# Mutations in a minibinder against NADH-quinone oxidoreductase subunit E

The target was NADH-quinone oxidoreductase subunit E from the Terrabacteria group.

Target sequence: MDHEKMTATIDEIVARHSDRKPIVAILQDIQEEYRYLPKEALVYLAAKINVSLAKIYSVATFYENFSLEPKGKYVIKICDGTACHVRKSIPILNALRNSLNLSNDKKTTDDGLFTVETVSCLGACGLAPVMTVNDKVYPAMTPESATALLEELE

Starting binder sequence: PSEKELDFRRNEIQLDIFMEILRRLKRKIRRAKKAGASEEEAVRVMRKFLEEQRPLFFYEENYRDFTEMAERLVRKFMRAQ

Here is the predicted structure of the unmutated complex.
Amino acid sequence: MDHEKMTATIDEIVARHSDRKPIVAILQDIQEEYRYLPKEALVYLAAKINVSLAKIYSVATFYENFSLEPKGKYVIKICDGTACHVRKSIPILNALRNSLNLSNDKKTTDDGLFTVETVSCLGACGLAPVMTVNDKVYPAMTPESATALLEELE
Amino acid sequence: PSEKELDFRRNEIQLDIFMEILRRLKRKIRRAKKAGASEEEAVRVMRKFLEEQRPLFFYEENYRDFTEMAERLVRKFMRAQ
Repeated sequence: MDHEKMTATIDEIVARHSDRKPIVAILQDIQEEYRYLPKEALVYLAAKINVSLAKIYSVATFYENFSLEPKGKYVIKICDGTACHVRKSIPILNALRNSLNLSNDKKTTDDGLFTVETVSCLGACGLAPVMTVNDKVYPAMTPESATALLEELE
Repeated sequence: PSEKELDFRRNEIQLDIFMEILRRLKRKIRRAKKAGASEEEAVRVMRKFLEEQRPLFFYEENYRDFTEMAERLVRKFMRAQ
């Protein structure tokens, strides 16, 4: 992240809210700009508006719509509901994670290309195993077809 | 490196520490709930854990504000369901 460009962006966002320093609104504008809340931006913000870093962190973690982690260019979602376990969603999730060197704790590749997440329901359990890539539905997947799709998206 | 650059780096490290402390806390509280802990027992577990983590907080106001956040999160988790 370019530090000078980041500080200029944060200064502009803060200036829009100069009367009250509404942390939630500032964080919303930051996330709209970057698609997540970068650590560097939060550290700078805390200093800029003279609040503790823990206070910024508290607000950032309270609201579900905020993300402290960047998402990849391709966001892959796999259903992990009980029915999907029976229909082999877990082998697909494992194959994707193994192929991309991801885990339950590391969801995005280092090159920023892929994010692999789980959701409790994709609304298409009858077509299981189902995955999505940037909201496009791919029904009846296998571990093999899922890993082949990764190669096509490169 | 300037004093500003060192302070900025120190705060980046502090944020990483917040994330790790919260992750470990959530595990402890999840285990306590499975073991049948009450809400107040879970808060005591949280307080003891954060006291052990106190040397990892670079500023007193961060420890105070983090602890207040942690208590709210623990109580919310224990009241769920």

Every structure and outcome below reflects a computed view of the interface, not a laboratory measurement.

## Design 1: L22F, Q53E and N62D

Together, L22F, Q53E and N62D appeared to help predicted binding greatly over the starting binder. In binder helix 1, F22 lay against target Y57, as leucine had. In helix 3, D62 retained asparagine's hydrogen bonds to the backbone of target L53 and A54, while position 53 in helix 2 stayed off the interface. Binder L73 also gained contact with target F62. No mutation could be credited alone, and all were carried forward as the baseline, the best design so far.

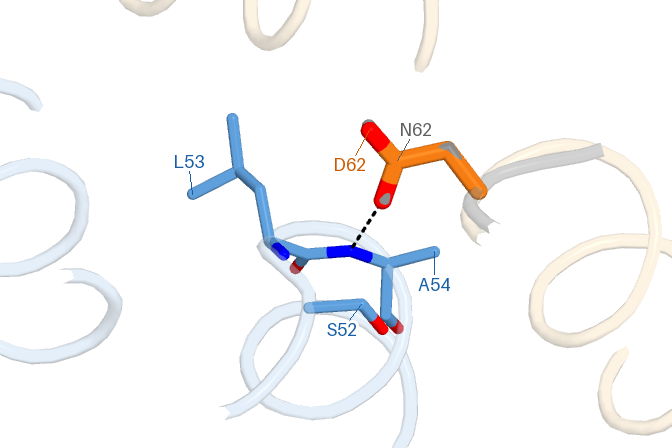
N62D is shown near target S52, L53 and A54, with the old side chain gray, the new one orange and target residues blue. In every panel, a dashed line is a polar contact in that particular model; the text counts only contacts that most of the models share.

## Design 2: F8L

When F8L was introduced into the baseline, predicted binding weakened sharply. The phenylalanine in binder helix 1 had rested against target H3, E40, V43 and Y44, whereas leucine only grazed H3 and V43. This broad patch apparently needed more surface than a smaller hydrophobic side chain could supply. F8 was kept.

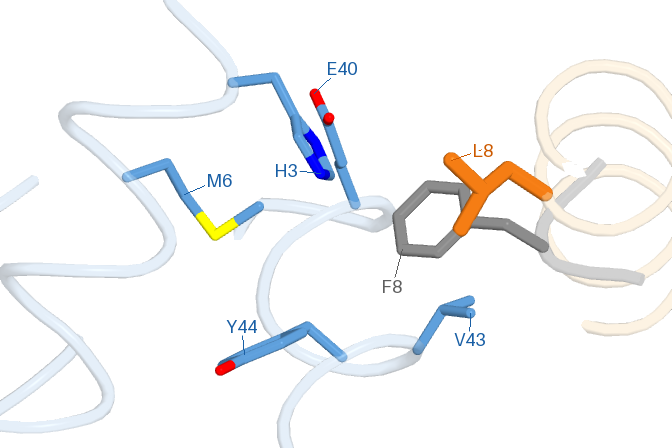
F8L is shown with target H3, M6, E40, V43 and Y44.

## Design 3: Q14V

Q14V greatly diminished predicted binding. Glutamine in binder helix 1 had contacted target L53, but with valine the binder could not be placed reliably. Valine is shorter, β-branched and less suited to helices, so lost reach or a less stable helix may have contributed. The baseline stood.

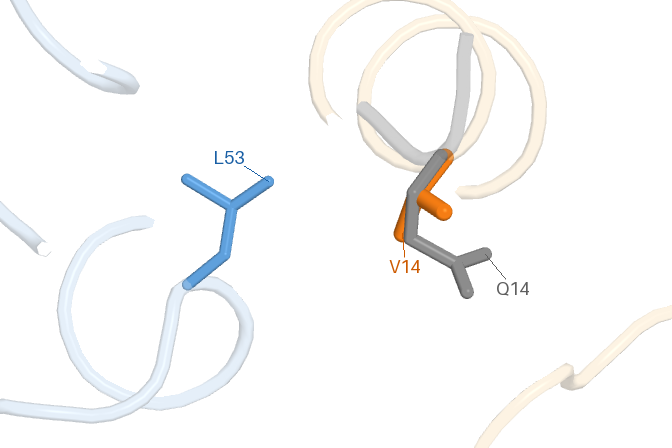
Q14V is shown beside target L53.

## Design 4: N11Y, E12Q and F22R

With N11Y, E12Q and F22R, the binder was predicted to bind far less readily. These helix 1 positions had lain against target V43, near the like-charged E40 and against Y57, respectively. The variant had no dependable pose. Added bulk at position 11 or a charge replacing the ring at 22 could have been responsible, but the effects were not separable, and none of the mutations was kept.

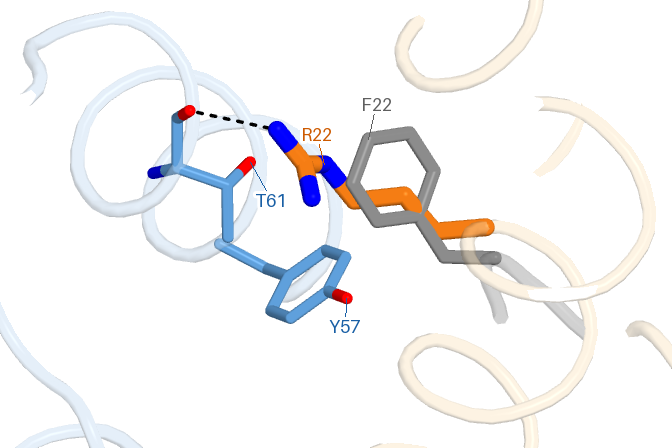
F22R is shown with target Y57 and T61.

## Design 5: F8Y and A80S

F8Y with A80S brought a large predicted loss of affinity. Of the target residues that binder F8 had covered, tyrosine retained only V43, losing H3, E40 and Y44. Position 80, in the binder's terminal loop, made no stable contact in either form. A poorly accommodated hydroxyl was the likelier cause, although it was not tested alone. Both mutations were dropped.

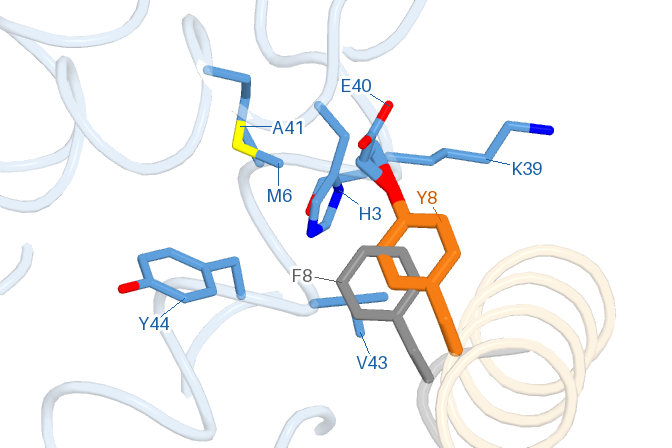
F8Y is shown among target residues including H3, E40, V43 and Y44.

## Design 6: F18Y, E61S and F66W

Relative to the baseline, F18Y, E61S and F66W made the predicted interaction much weaker. Binder F18 had sat against target L53, A54 and Y57, while in helix 3, E61 had touched target S52 and F66 had touched Y57. The variant's placement was uncertain. Enlarging both rings might have crowded the area around target Y57, though shortening E61 could also have mattered. The baseline was retained.

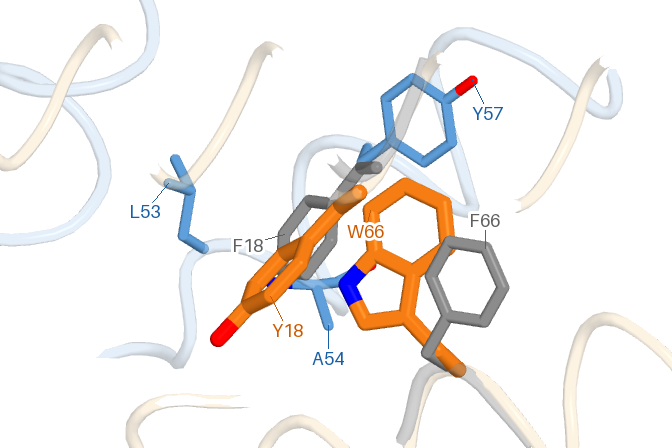
F18Y and F66W are shown with target L53, A54 and Y57, with the variant laid onto the earlier design's pose.

## Design 7: M69T

M69T seemed to hurt predicted binding severely. The long, flexible methionine in binder helix 3 had reached target Y57 and S58, and no reliable complex emerged with threonine. A short, polar, β-branched residue was probably a poor substitute for that nonpolar contact, and M69 was kept.

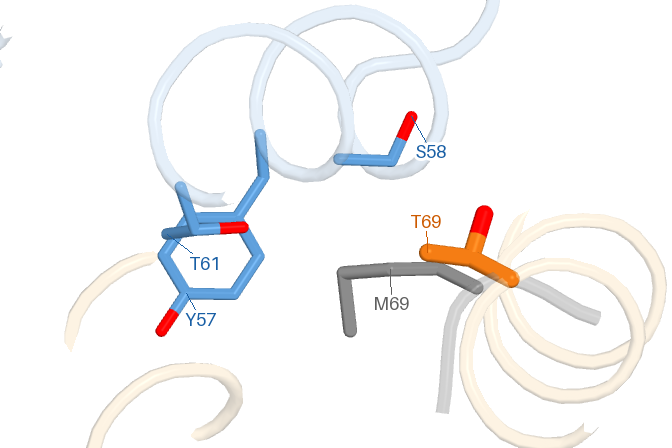
M69T is shown with target Y57, S58 and T61.

## Design 8: D62L

Introducing D62L weakened computed binding substantially. Binder D62 had hydrogen-bonded to the backbone of target L53 and A54, at the start of a target helix. Exposed backbone NH groups at such sites favor an acceptor, which leucine's side chain lacks. That plausibly explained why the variant had no well-defined pose, and it was discarded.

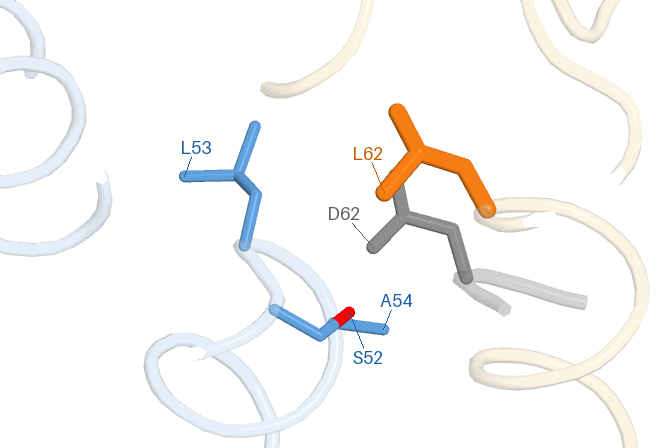
D62L is shown with target S52, L53 and A54.

## Design 9: F8Y and D62N

Predicted binding was reduced by F8Y and D62N together. Binder Y8 contacted target V43 and Y44 but, as in design 5, lost H3 and E40. Binder N62 preserved the backbone hydrogen bonds and the contact with target A54. The visible loss therefore lay at position 8, although removing the charge at 62 may also have counted. Neither mutation was adopted.

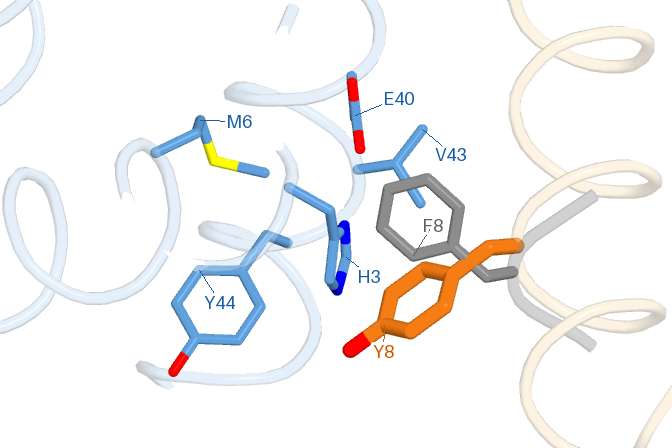
F8Y is shown with target H3, M6, E40, V43 and Y44.

## Design 10: I13E and L56K

Carrying I13E and L56K, the binder was predicted to bind more readily. Neither position, in binder helices 1 and 2, made a lasting target contact before or after, and binder R72 lost its hydrogen bond to target S58. The contacts thus did not explain the gain. Charged residues may simply have suited these positions better than hydrophobic ones. This design became the baseline.

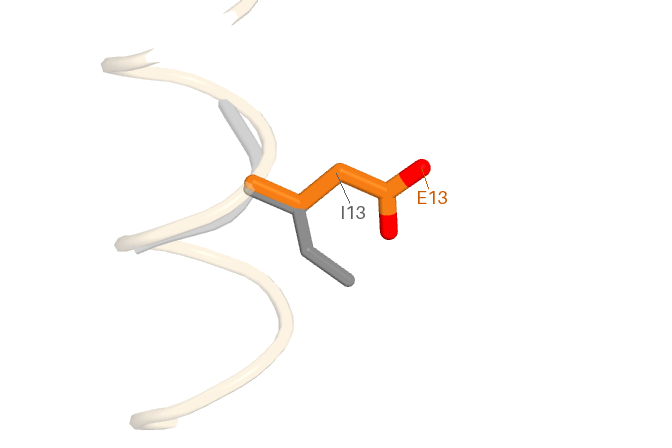
I13E is shown, with no target residue close enough to be drawn.

## Design 11: Q14M

Q14M led to a predicted drop in affinity. Methionine touched target L53, as glutamine had, but binder L15 lost contact with target L42 and binder F22 with target Y57. Helix 1 may have settled differently against the target. Neither hydrophobic replacement tried at position 14 matched glutamine, which was kept.

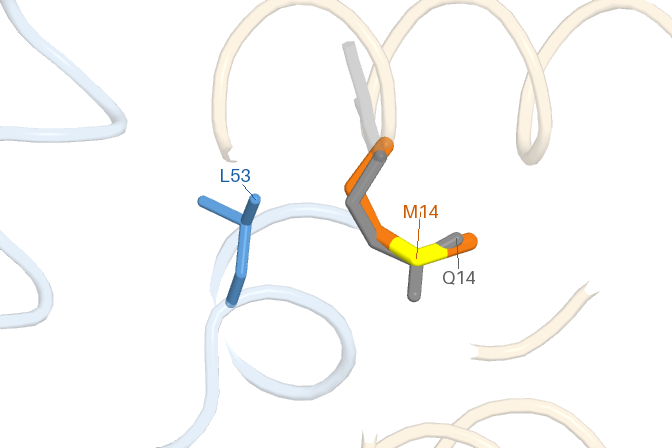
Q14M is shown beside target L53.

## Design 12: D16E, E61D and F66M

Compared with the baseline, D16E, E61D and F66M weakened the modelled interaction. Binder E16 kept the salt bridge to target K39 and also packed against it. However, the shorter D61 scarcely reached target S52, and M66 contacted target A54 instead of Y57. Binder Q14 and M69 also lost target L53 and Y57, respectively. Thinner packing around Y57 was a plausible cause, though no mutation was isolated, and the set was not kept.

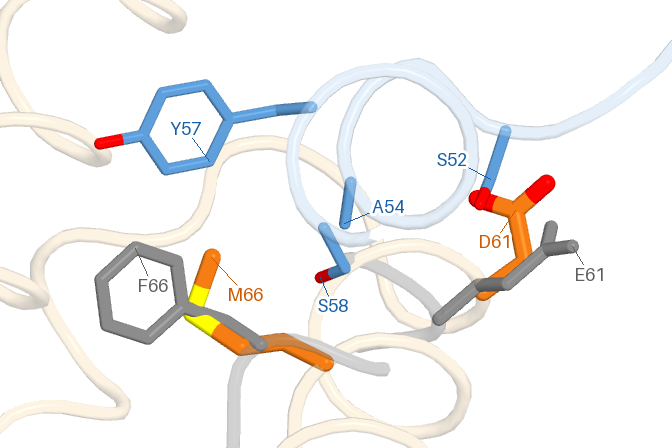
F66M and E61D are shown with target S52, A54, Y57 and S58.

## Design 13: N11D

N11D seemed not to matter for predicted binding. Aspartate is nearly the same size as asparagine and lay against target V43 in the same way. This binder position apparently tolerated a negative charge without profiting from it, and the baseline was unchanged.

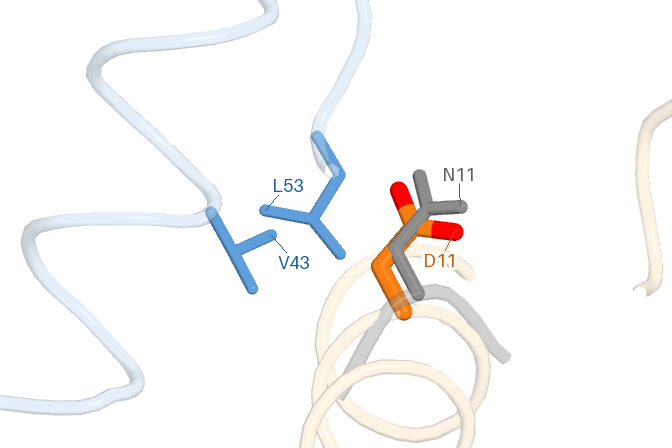
N11D is shown with target V43 and L53.

## Design 14: D65Y

Once D65Y was introduced, predicted binding fell steeply. Aspartate in binder helix 3 had hydrogen-bonded to target S52 and touched A54. Tyrosine lay against target S52, A54 and K55 but did not make that bond, and binder D62 lost its own bond to the backbone of target L53. The ring probably disrupted a polar arrangement that extra packing could not replace. D65 was kept.

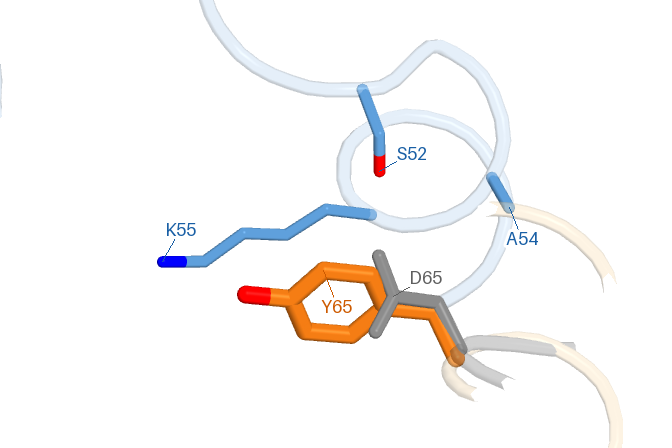
D65Y is shown with target S52, A54 and K55.

## Design 15: E12L

E12L enhanced predicted binding. The glutamate in binder helix 1 had sat close to target E40, pairing two negative charges. Leucine removed that pairing and packed against target K39, E40 and V43. The gain probably combined relief of repulsion with nonpolar contact to the valine and the aliphatic parts of the charged side chains. This design became the baseline.

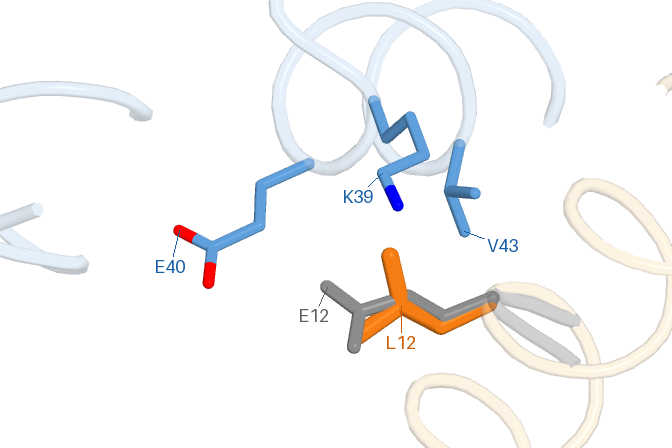
E12L is shown with target K39, E40 and V43.

## Design 16: A35R and R72K

With A35R and R72K, the binder was expected to bind about as before. Binder position 35 remained off the interface. In helix 3, R72 had been near the like-charged target K55, whereas lysine lightly brushed target F62. The exchange conserved the positive charge and added little contact, and neither mutation was carried forward.

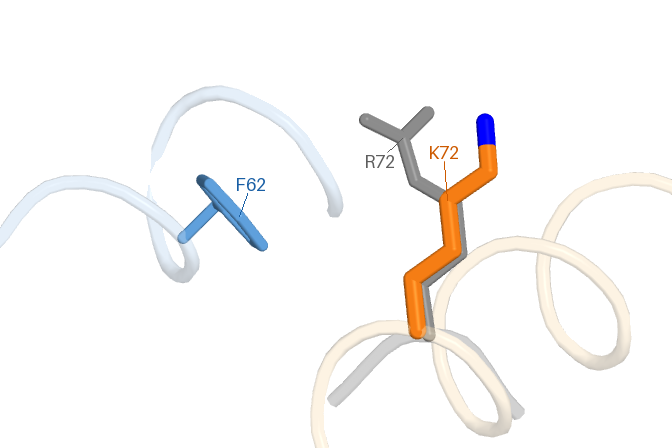
R72K is shown near target F62.

## Design 17: F18L, D62L and R72V

F18L, D62L and R72V produced a large computed loss of affinity. Binder L18 lost target L53 and A54 and only skimmed Y57. Binder L62 touched target L53 and A54 without the backbone hydrogen bonds, while V72 contacted target F62 instead of lying near K55.

Elsewhere, binder L15 and D16 gained packing with target V43 and K39, but N11, Q14 and E61 lost their target contacts. D62L had been damaging alone in design 8, so the share of the other mutations was unclear. The baseline stood.

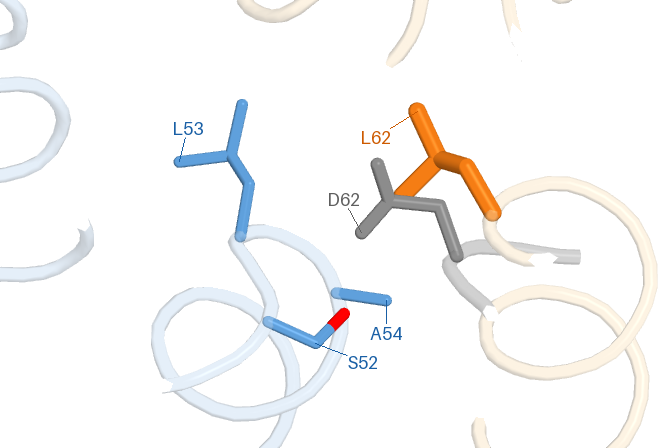
D62L is shown with target S52, L53 and A54.

## Design 18: D7E, R72K and L73W

Relative to the baseline, D7E, R72K and L73W made the predicted interaction neither stronger nor weaker. Binder position 7 stayed off the interface, K72 no longer sat near target K55, and W73 lost leucine's contact with target F62. This edge of helix 3 appeared to contribute little, although offsetting effects were possible. The mutations were not adopted.

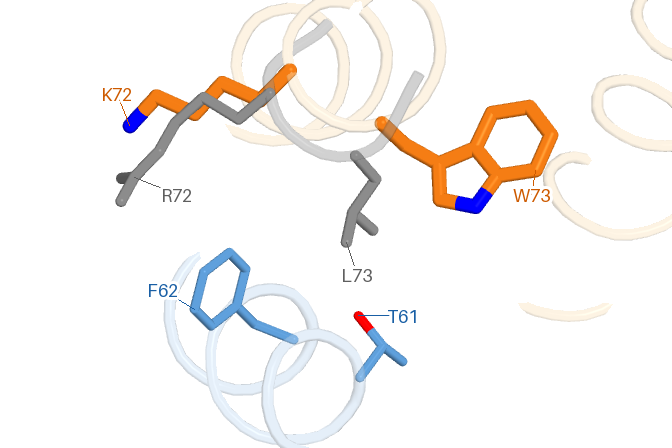
L73W and R72K are shown with target T61 and F62.

## Final design and the target's preferences

Design 15 was the best overall. It carried E12L, I13E, L22F, Q53E, L56K and N62D, had a confidently modelled interface and was predicted to bind far better than the starting binder.

Final binder sequence: PSEKELDFRRNLEQLDIFMEIFRRLKRKIRRAKKAGASEEEAVRVMRKFLEEERPKFFYEEDYRDFTEMAERLVRKFMRAQ

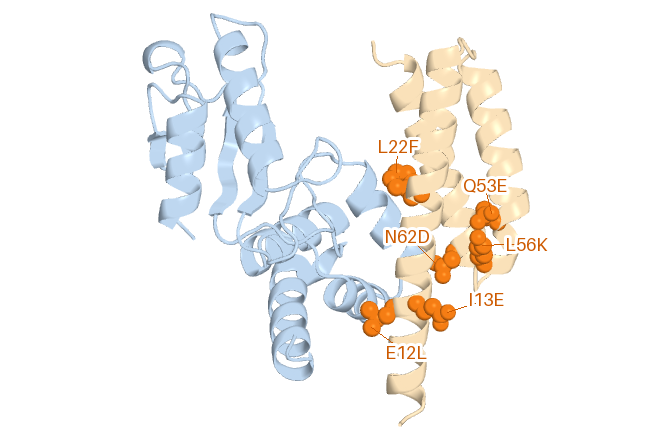
The whole final complex is shown with the target pale blue, the binder pale orange and side chains that differ from the start as orange spheres.

On binder helix 1, the predictions favored phenylalanine at position 8, against target H3, E40, V43 and Y44, and leucine rather than an acid at 12, near target E40. Glutamine was preferred at 14, beside target L53, while position 11 accepted asparagine or aspartate. Binder D16 paired with target K39 but was never varied alone.

Target Y57 was surrounded by the nonpolar binder residues L15, F18, M19, F22, F66 and M69. Of these, only M69 was tested in isolation, but every design that replaced one of these phenylalanines had weaker predicted binding. On helix 3, the predictions favored small hydrogen-bond acceptors, with D62 facing the backbone of target L53 and A54 and D65 facing target S52. Positions 72 and 73 appeared tolerant, and charged residues at 13 and 56, away from the interface, helped as a pair.

The predictions argued against leucine or tyrosine at binder position 8, valine or methionine at 14, threonine at 69, and trading the hydrogen bonds at 62 or 65 for hydrophobic bulk.